Changes to a minibinder against an Imm26 family immunity protein

The target is an Imm26 family immunity protein from Bacillota, or possibly one domain of it.

Target sequence: MPKRIKYNIGDVFAMDLGNNIKGYGRILKIHEPTIFIELYKIDPKSEQTLATLADTESILSIWCSKNGITKGTWSIIGNIPVNDEFKLPDFWKMDAFNPNRIILVKGEHAFEVTERENSYEVPKEKIKDAQPYGIFGEEAVIIRYKFETKKQGLV

Starting binder sequence: MKFKFKNVKDYKKQLFLVLAQGKGGFVSQSQEKLYKELHKLLKELEKTKDPKKREELLKQIEKVVEKLEKLEKKGRYDPKRNISIASYFN

This is the structural model for those sequences.
Amino acid sequence: MPKRIKYNIGDVFAMDLGNNIKGYGRILKIHEPTIFIELYKIDPKSEQTLATLADTESILSIWCSKNGITKGTWSIIGNIPVNDEFKLPDFWKMDAFNPNRIILVKGEHAFEVTERENSYEVPKEKIKDAQPYGIFGEEAVIIRYKFETKKQGLV
Amino acid sequence: MKFKFKNVKDYKKQLFLVLAQGKGGFVSQSQEKLYKELHKLLKELEKTKDPKKREELLKQIEKVVEKLEKLEKKGRYDPKRNISIASYFN
Repeated sequence: MPKRIKYNIGDVFAMDLGNNIKGYGRILKIHEPTIFIELYKIDPKSEQTLATLADTESILSIWCSKNGITKGTWSIIGNIPVNDEFKLPDFWKMDAFNPNRIILVKGEHAFEVTERENSYEVPKEKIKDAQPYGIFGEEAVIIRYKFETKKQGLV
Repeated sequence: MKFKFKNVKDYKKQLFLVLAQGKGGFVSQSQEKLYKELHKLLKELEKTKDPKKREELLKQIEKVVEKLEKLEKKGRYDPKRNISIASYFN
């Protein structure tokens, strides 16, 4: 077994997005074997530091596999402490049996996904402040991050 | 994959976490039929009390999971389809 890298809440990490572009994220919450991360708005013209990232907004916040961190694929570059008042966002998904139905899932219950009592069908217009529901694998994180970056006109 | 579980709800939660860690637990179009089959089998498992029939259902579920894991390695996550596998475990 390869050696597993340890990680903590507040750890900031770098990701290779291809084409010499780096992405950056921070661990906001841990629920083994998953982590909740935020992914920072990308500046394609420069690499970021802890100082610049501290003043950078995030464009995506998701639950994901810890494997990108523990395998070392994503490099930890430092730590920015997470605010004690941090609260999970709400999440949105398309219903698997009828994808035209948009489901809002309350943030504190997203990990308990086998029960429907904390999720509600909503009009599509109501998800603008919600984050994508799911537990993102390492590759899916990169794909979603790039997708959100392009959708927002950032690269 | 075989693991210990207390009840069907616990089994479903453990199975969900195993399947979600691959490519983020999103349903690719190629996997959709298998996830619908998995959901049906999980619902049947919830209703079945006979130990012999439950064992047969668990074996069927394991076969579907193996196929899903094989397809997971080949499929790509599609961010335009934010359809989570979680619905198939309800």

All structures and effects on binding are computed from predicted models of the interface, and none is measured.

The first design puts arginine in place of binder Lys23, lysine in place of Pro79 and proline in place of Phe89. Predicted affinity falls sharply, and no reliable complex emerges. Lys23 and Phe89 only graze the target, whereas Pro79 rests against target Ile143, Arg144 and Phe147. Lysine there may loosen the loop and repel Arg144, though the changes cannot be separated.

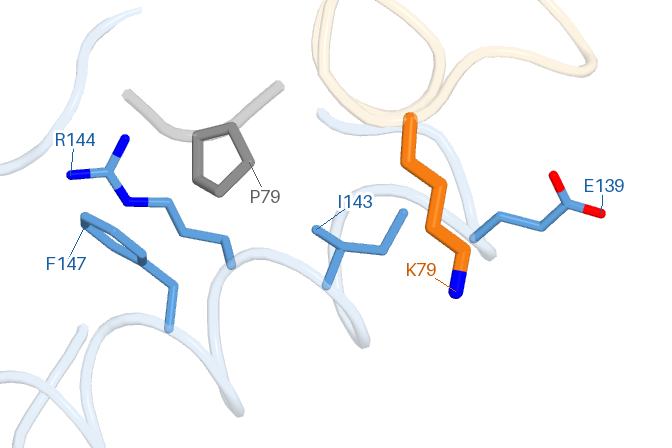
Lysine (orange) in place of Pro79 (gray), overlaid on the earlier pose near target Ile143, Arg144 and Phe147 (blue). Dashes in these pictures mark polar contacts in a single prediction; a bond that most other predictions lack is treated as absent in the text.

Again from the start, glutamine goes in place of Lys9, lysine in place of Phe16, and tyrosine in place of both Arg76 and Asn82. The design ranks far lower, with its placement uncertain. Lys9 forms a salt bridge with target Glu115, Phe16 covers nonpolar target Val113 and Ile135, and Asn82 hydrogen-bonds to the backbone of target Trp92 and Met94. Disrupting any of these could contribute.

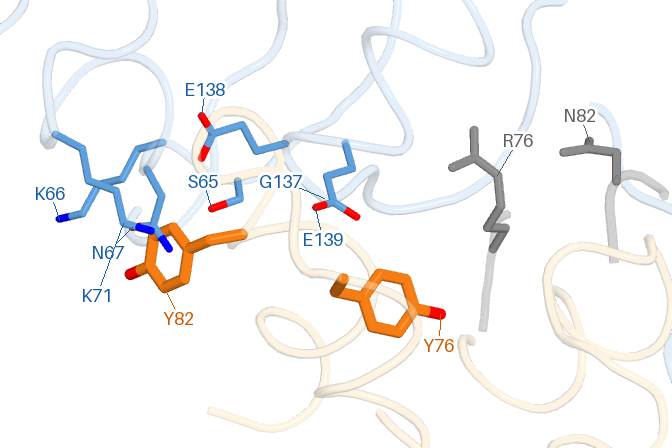
Tyrosines in place of Asn82 and Arg76, overlaid on the earlier pose, with target Asn67, Glu138 and Glu139.

With phenylalanine in place of both Glu32 and Ala86, and glutamine in place of Tyr77, the predicted effect is strongly negative. Tyr77 lies across target Phe136, Ala140, Ile143 and Arg144, a partly nonpolar patch that may suit glutamine poorly. No dependable structure is available to test this.

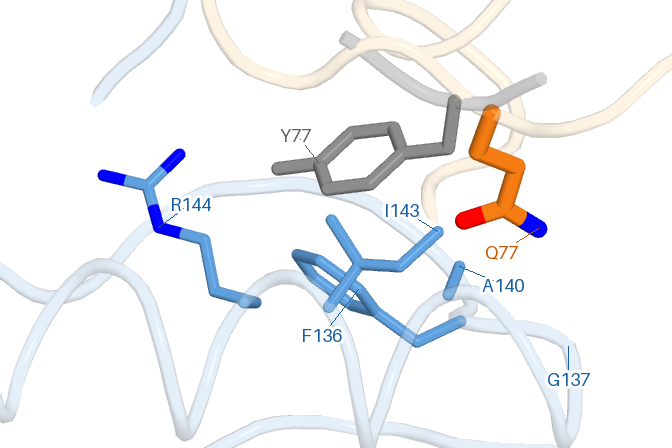
Glutamine in place of Tyr77, overlaid on the earlier pose near target Phe136, Ile143 and Arg144.

Tryptophan in place of Tyr77, leucine in place of Asn82 and valine in place of Tyr88 give a large predicted loss and no trustworthy binding mode. Leucine lacks the amide with which Asn82 can bond to target Trp92, and valine may be too short to reach target Ala96 and Phe97 as Tyr88 does.

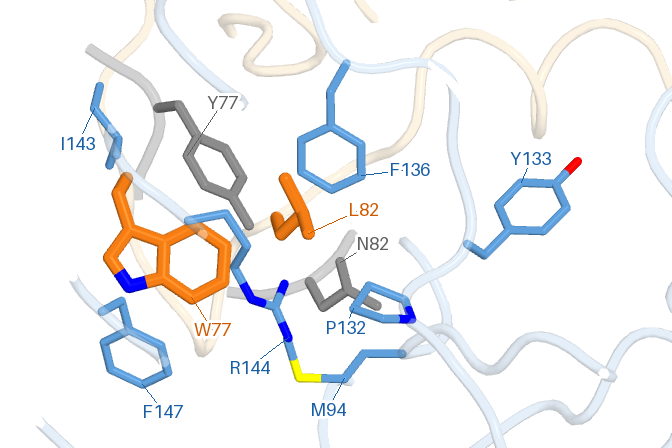
Tryptophan in place of Tyr77 and leucine in place of Asn82, with target Met94, Pro132 and Arg144.

Glycine in place of Ser84 and tryptophan in place of Ala86 make a design that ranks higher and becomes the working design. Both original residues touch target Tyr133, which Gly84 now only brushes. Trp86 reaches target Ala110 and Phe111 and hydrogen-bonds to the Ala110 backbone, a plausible source of the improvement. Binder Leu17 shifts from target Phe111 to Pro33.

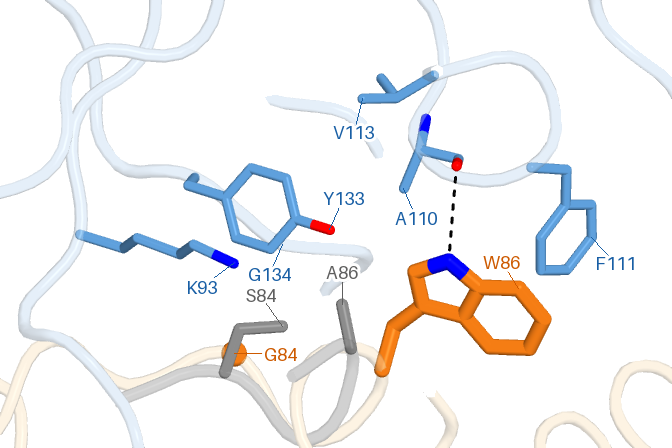
Tryptophan in place of Ala86 and glycine in place of Ser84, near target Ala110, Phe111 and Tyr133.

The next design has alanine in place of Leu17, leucine in place of Lys23, arginine in place of Lys36 and lysine in place of Arg81. It is expected to be a much weaker binder and cannot be placed with confidence. Alanine may fall short of target Pro33, which Leu17 meets, while Leu23 removes a positive charge beside target Glu139.

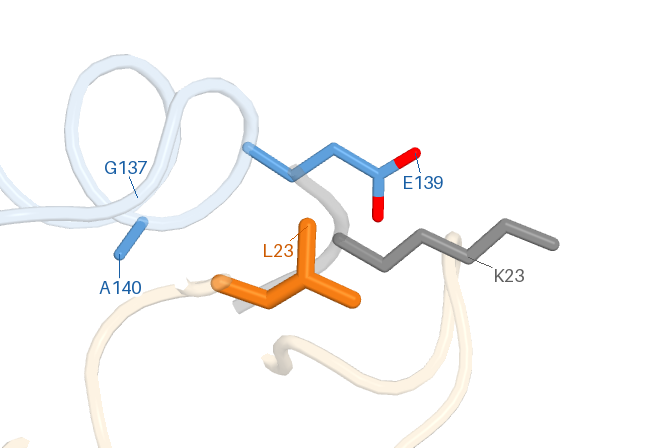
Leucine in place of Lys23, overlaid on the earlier pose near target Gly137, Glu139 and Ala140.

For valine in place of Lys13, tyrosine in place of Arg76 and glutamine in place of Arg81, predicted affinity falls steeply, leaving the complex unresolved. Lys13 lies against target Phe111, where a long, flexible side chain may fit best. The arginines have little target contact, so the contacts cannot explain any part they play.

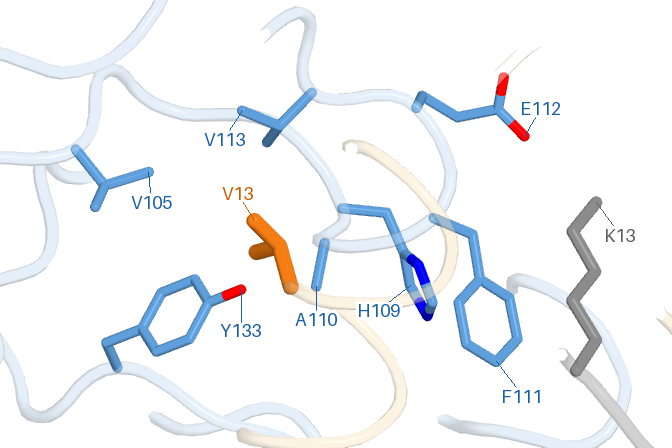
Valine in place of Lys13, overlaid on the earlier pose near target Phe111, Glu112 and Val113.

Leucine in place of Phe16, threonine in place of Ala20 and proline in place of Gly84 bring a predicted gain, and all are carried forward. Leu16 keeps target Phe111 but releases Ile135, which Thr20 takes up. Pro84 meets target Lys93 and Tyr133 and may stiffen its loop. Binder Gly22 and Gly24 gain backbone hydrogen bonds to target Ala140 and Gly137, respectively, suggesting a closer fit.

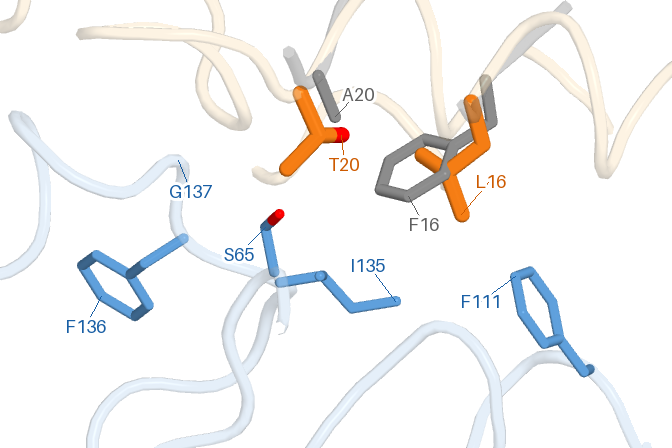
Leucine in place of Phe16 and threonine in place of Ala20, near target Phe111, Ile135 and Gly137.

With tyrosine in place of Lys13 and isoleucine in place of Leu16, the design ranks lower than the working design. Both original residues lean on target Phe111, but Tyr13 hardly reaches it and Ile16 moves to target Ile135. Binder Gly24 also loses its bond to target Gly137. These losses seem to outweigh a new hydrogen bond from binder Trp86 to target Glu115.

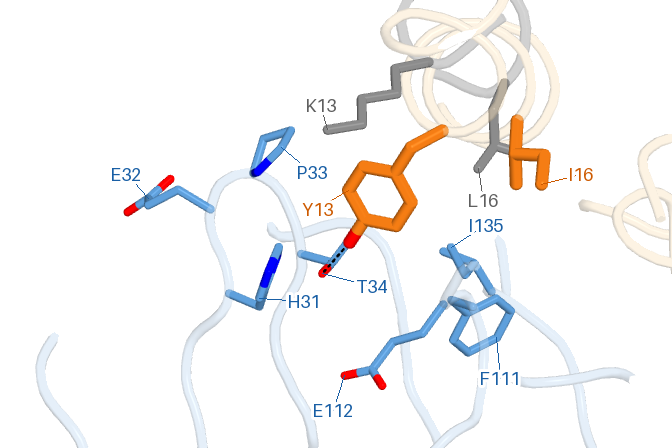
Tyrosine in place of Lys13 and isoleucine in place of Leu16, near target Phe111 and Ile135.

Isoleucine goes in place of both Leu17 and Leu68, and glutamate in place of Lys80. The predicted effect is negative. Positions 17 and 80 keep their partners, target Pro33 and Phe147, and position 68 stays off the interface. However, the backbone bonds from binder Gly22 and Gly24 disappear, perhaps because branching at position 68 disturbs the binder's third helix.

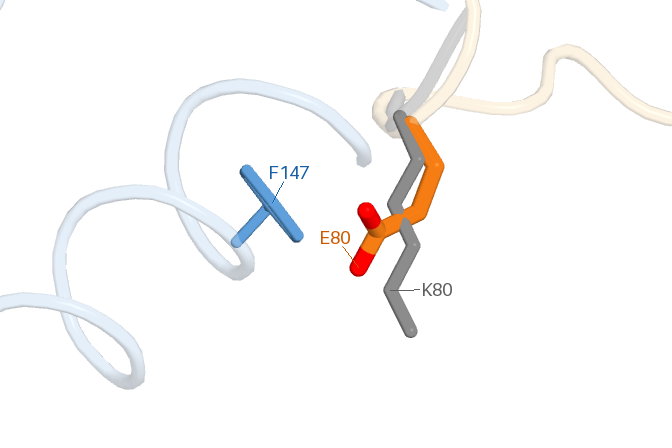
Glutamate in place of Lys80, beside target Phe147.

A design with isoleucine in place of Tyr77, tyrosine in place of Asn82 and tryptophan in place of Tyr88 ranks far lower and finds no settled position. Asn82 fits against target Trp92 and Pro132, where a ring may be too bulky. Tryptophan also lacks the hydroxyl of Tyr88, which by now hydrogen-bonds to the backbone of target Ala96.

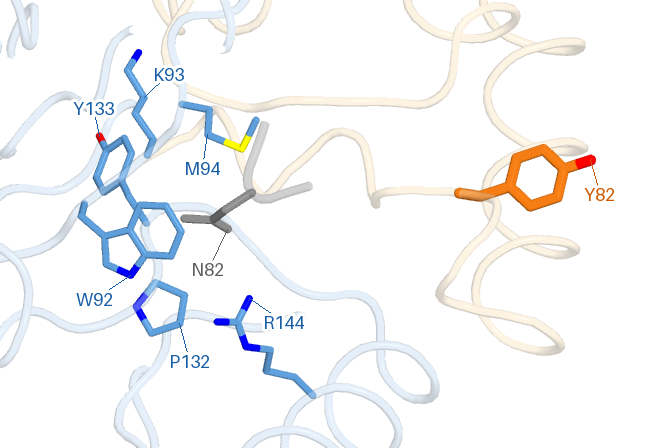
Tyrosine in place of Asn82, overlaid on the earlier pose near target Trp92, Met94 and Pro132.

Next come isoleucine in place of both Leu17 and Phe26, glutamate in place of Lys80 and valine in place of Trp86. Predicted affinity rises, and this becomes the working design. Ile26 keeps target Phe136 but leaves Tyr133 and Gly134, while Val86 trades target Ala110 and Phe111 for Ile135. The smaller side chains may let the binder settle closer, since Asn82 gains a hydrogen bond to the target Tyr133 backbone and Asn90 one to target Glu115. Binder Glu72 does approach the like-charged target Glu139. Ile17 and Glu80 keep their contacts, and the earlier loss evidently depended on their context.

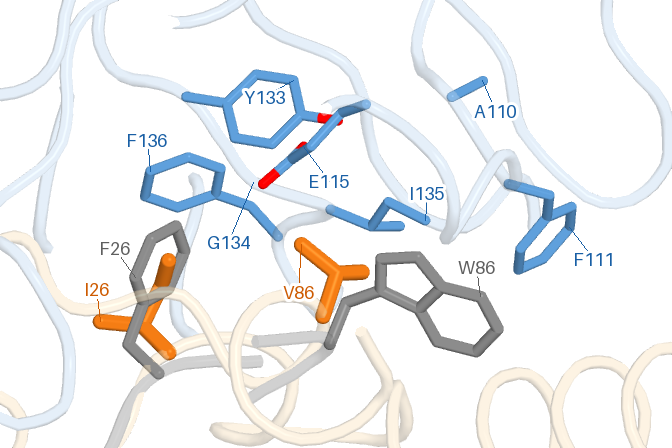
Isoleucine in place of Phe26 and valine in place of Trp86, near target Phe111, Ile135 and Phe136.

Lysine in place of Glu80 and proline in place of Ser87 produce a large predicted loss, with no credible complex. Lysine at position 80, beside target Phe147, was tolerated earlier, so proline is the likelier cause. It cannot make the side-chain hydrogen bond that serine offers target Lys93, and it may distort the binder's fourth helix.

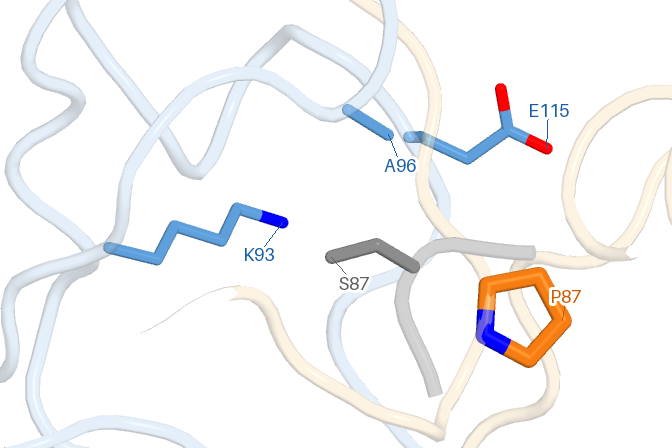
Proline in place of Ser87, with target Lys93, Ala96 and Glu115.

With asparagine in place of Gly22, valine in place of Ile26 and methionine in place of both Arg81 and Asn82, the binder is expected to be far weaker, and its position is uncertain. Gly22 bonds to the backbone of target Glu138, Glu139 and Ala140, where a side chain may not fit. Methionine cannot reproduce the amide hydrogen bonds of Asn82, and the contacts of Ile26 with target Phe136 and Arg81 with target Met94 may also suffer.

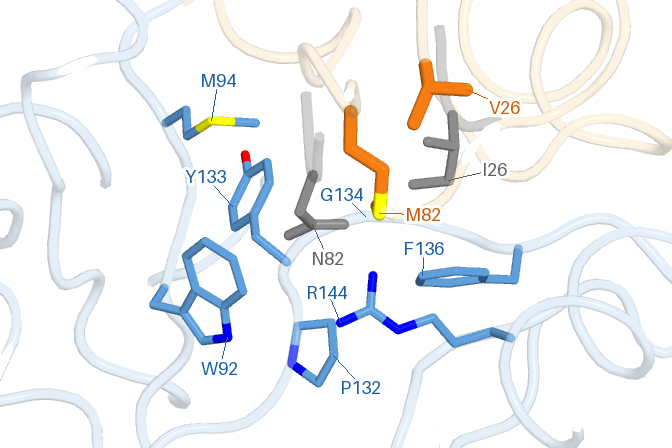
Methionine in place of Asn82 and valine in place of Ile26, near target Trp92, Tyr133 and Phe136.

Leucine in place of Val18, glutamine in place of Glu44 and proline in place of Tyr77 have a positive predicted effect and join the working design. Positions 18 and 44 make no lasting target contact. Pro77 keeps target Ile143 but gives up Phe136, Ala140 and the hydrogen bond to Arg144. The contacts do not explain the gain, which could reflect a stiffer loop or better-formed helices. Tyr77 is thus dispensable here, so its removal alone need not explain the earlier losses.

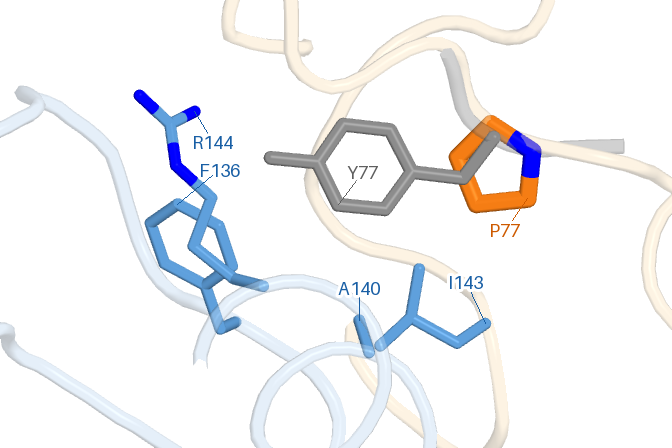
Proline in place of Tyr77, near target Phe136, Ala140, Ile143 and Arg144.

Tryptophan in place of Pro84, together with valine in place of Phe89, makes predicted affinity fall sharply and leaves no reliable arrangement. Pro84 nestles against target Lys93, Tyr133 and Gly134, a site that has accepted serine, glycine and proline but may lack room for tryptophan. Phe89 only skims target Val113, though it could support the binder's fold.

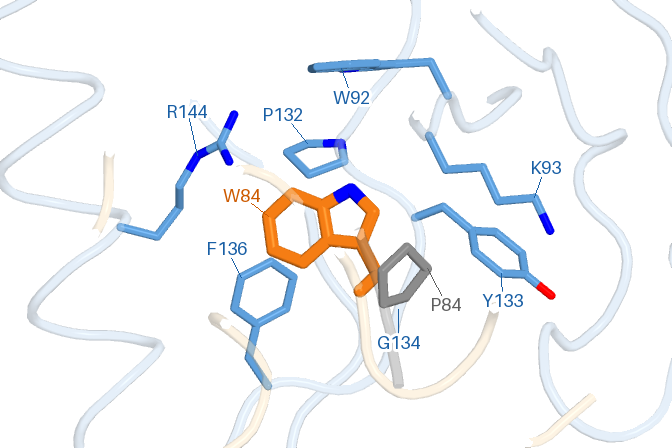
Tryptophan in place of Pro84, near target Lys93, Tyr133 and Gly134.

The best design overall is the one that adds Leu18, Gln44 and Pro77. It ranks far higher than the start, and its interface is predicted with confidence.

Final binder sequence: MKFKFKNVKDYKKQLLILLTQGKGGIVSQSQEKLYKELHKLLKQLEKTKDPKKREELLKQIEKVVEKLEKLEKKGRPDPERNIPIVSYFN

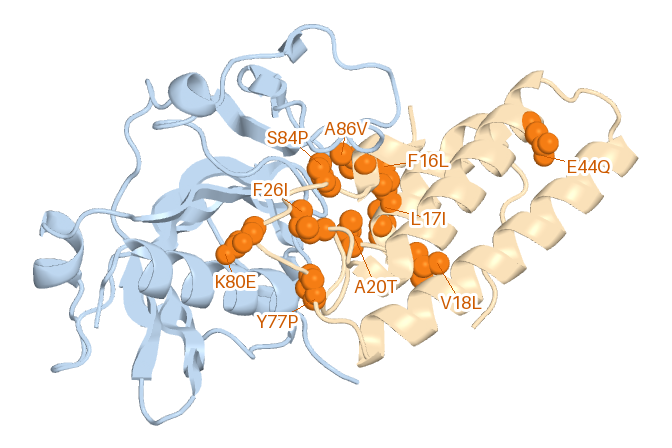
The final complex, with the target pale blue, the binder pale orange and side chains that differ from the start as orange spheres.

Because the changes come in groups, preferences at single positions remain inferences. The predictions favor aliphatic binder side chains at 16, 17 and 26 against target Pro33, Phe111, Val113 and Phe136, with Lys13 alongside Phe111 and Thr20 against Ile135. They favor glycines at binder positions 22 and 24, whose backbone bonds to target residues 137 to 140, and Lys23 beside target Glu139.

They also favor keeping binder Asn82 for its hydrogen bonds to the backbone of target Trp92, Met94 and Tyr133, since every design that replaces it ranks far lower. Around it, the preferred binder residues are prolines at 77 and 79 against target Ile143, Arg144 and Phe147, a compact proline at 84 against target Tyr133, Ser87 for target Lys93, and Tyr88 against target Ala96 and Phe97. The predictions argue against bulk at 84, nonpolar or aromatic residues at 82, proline at 87 and changes that pull the glycine loop off the target's backbone.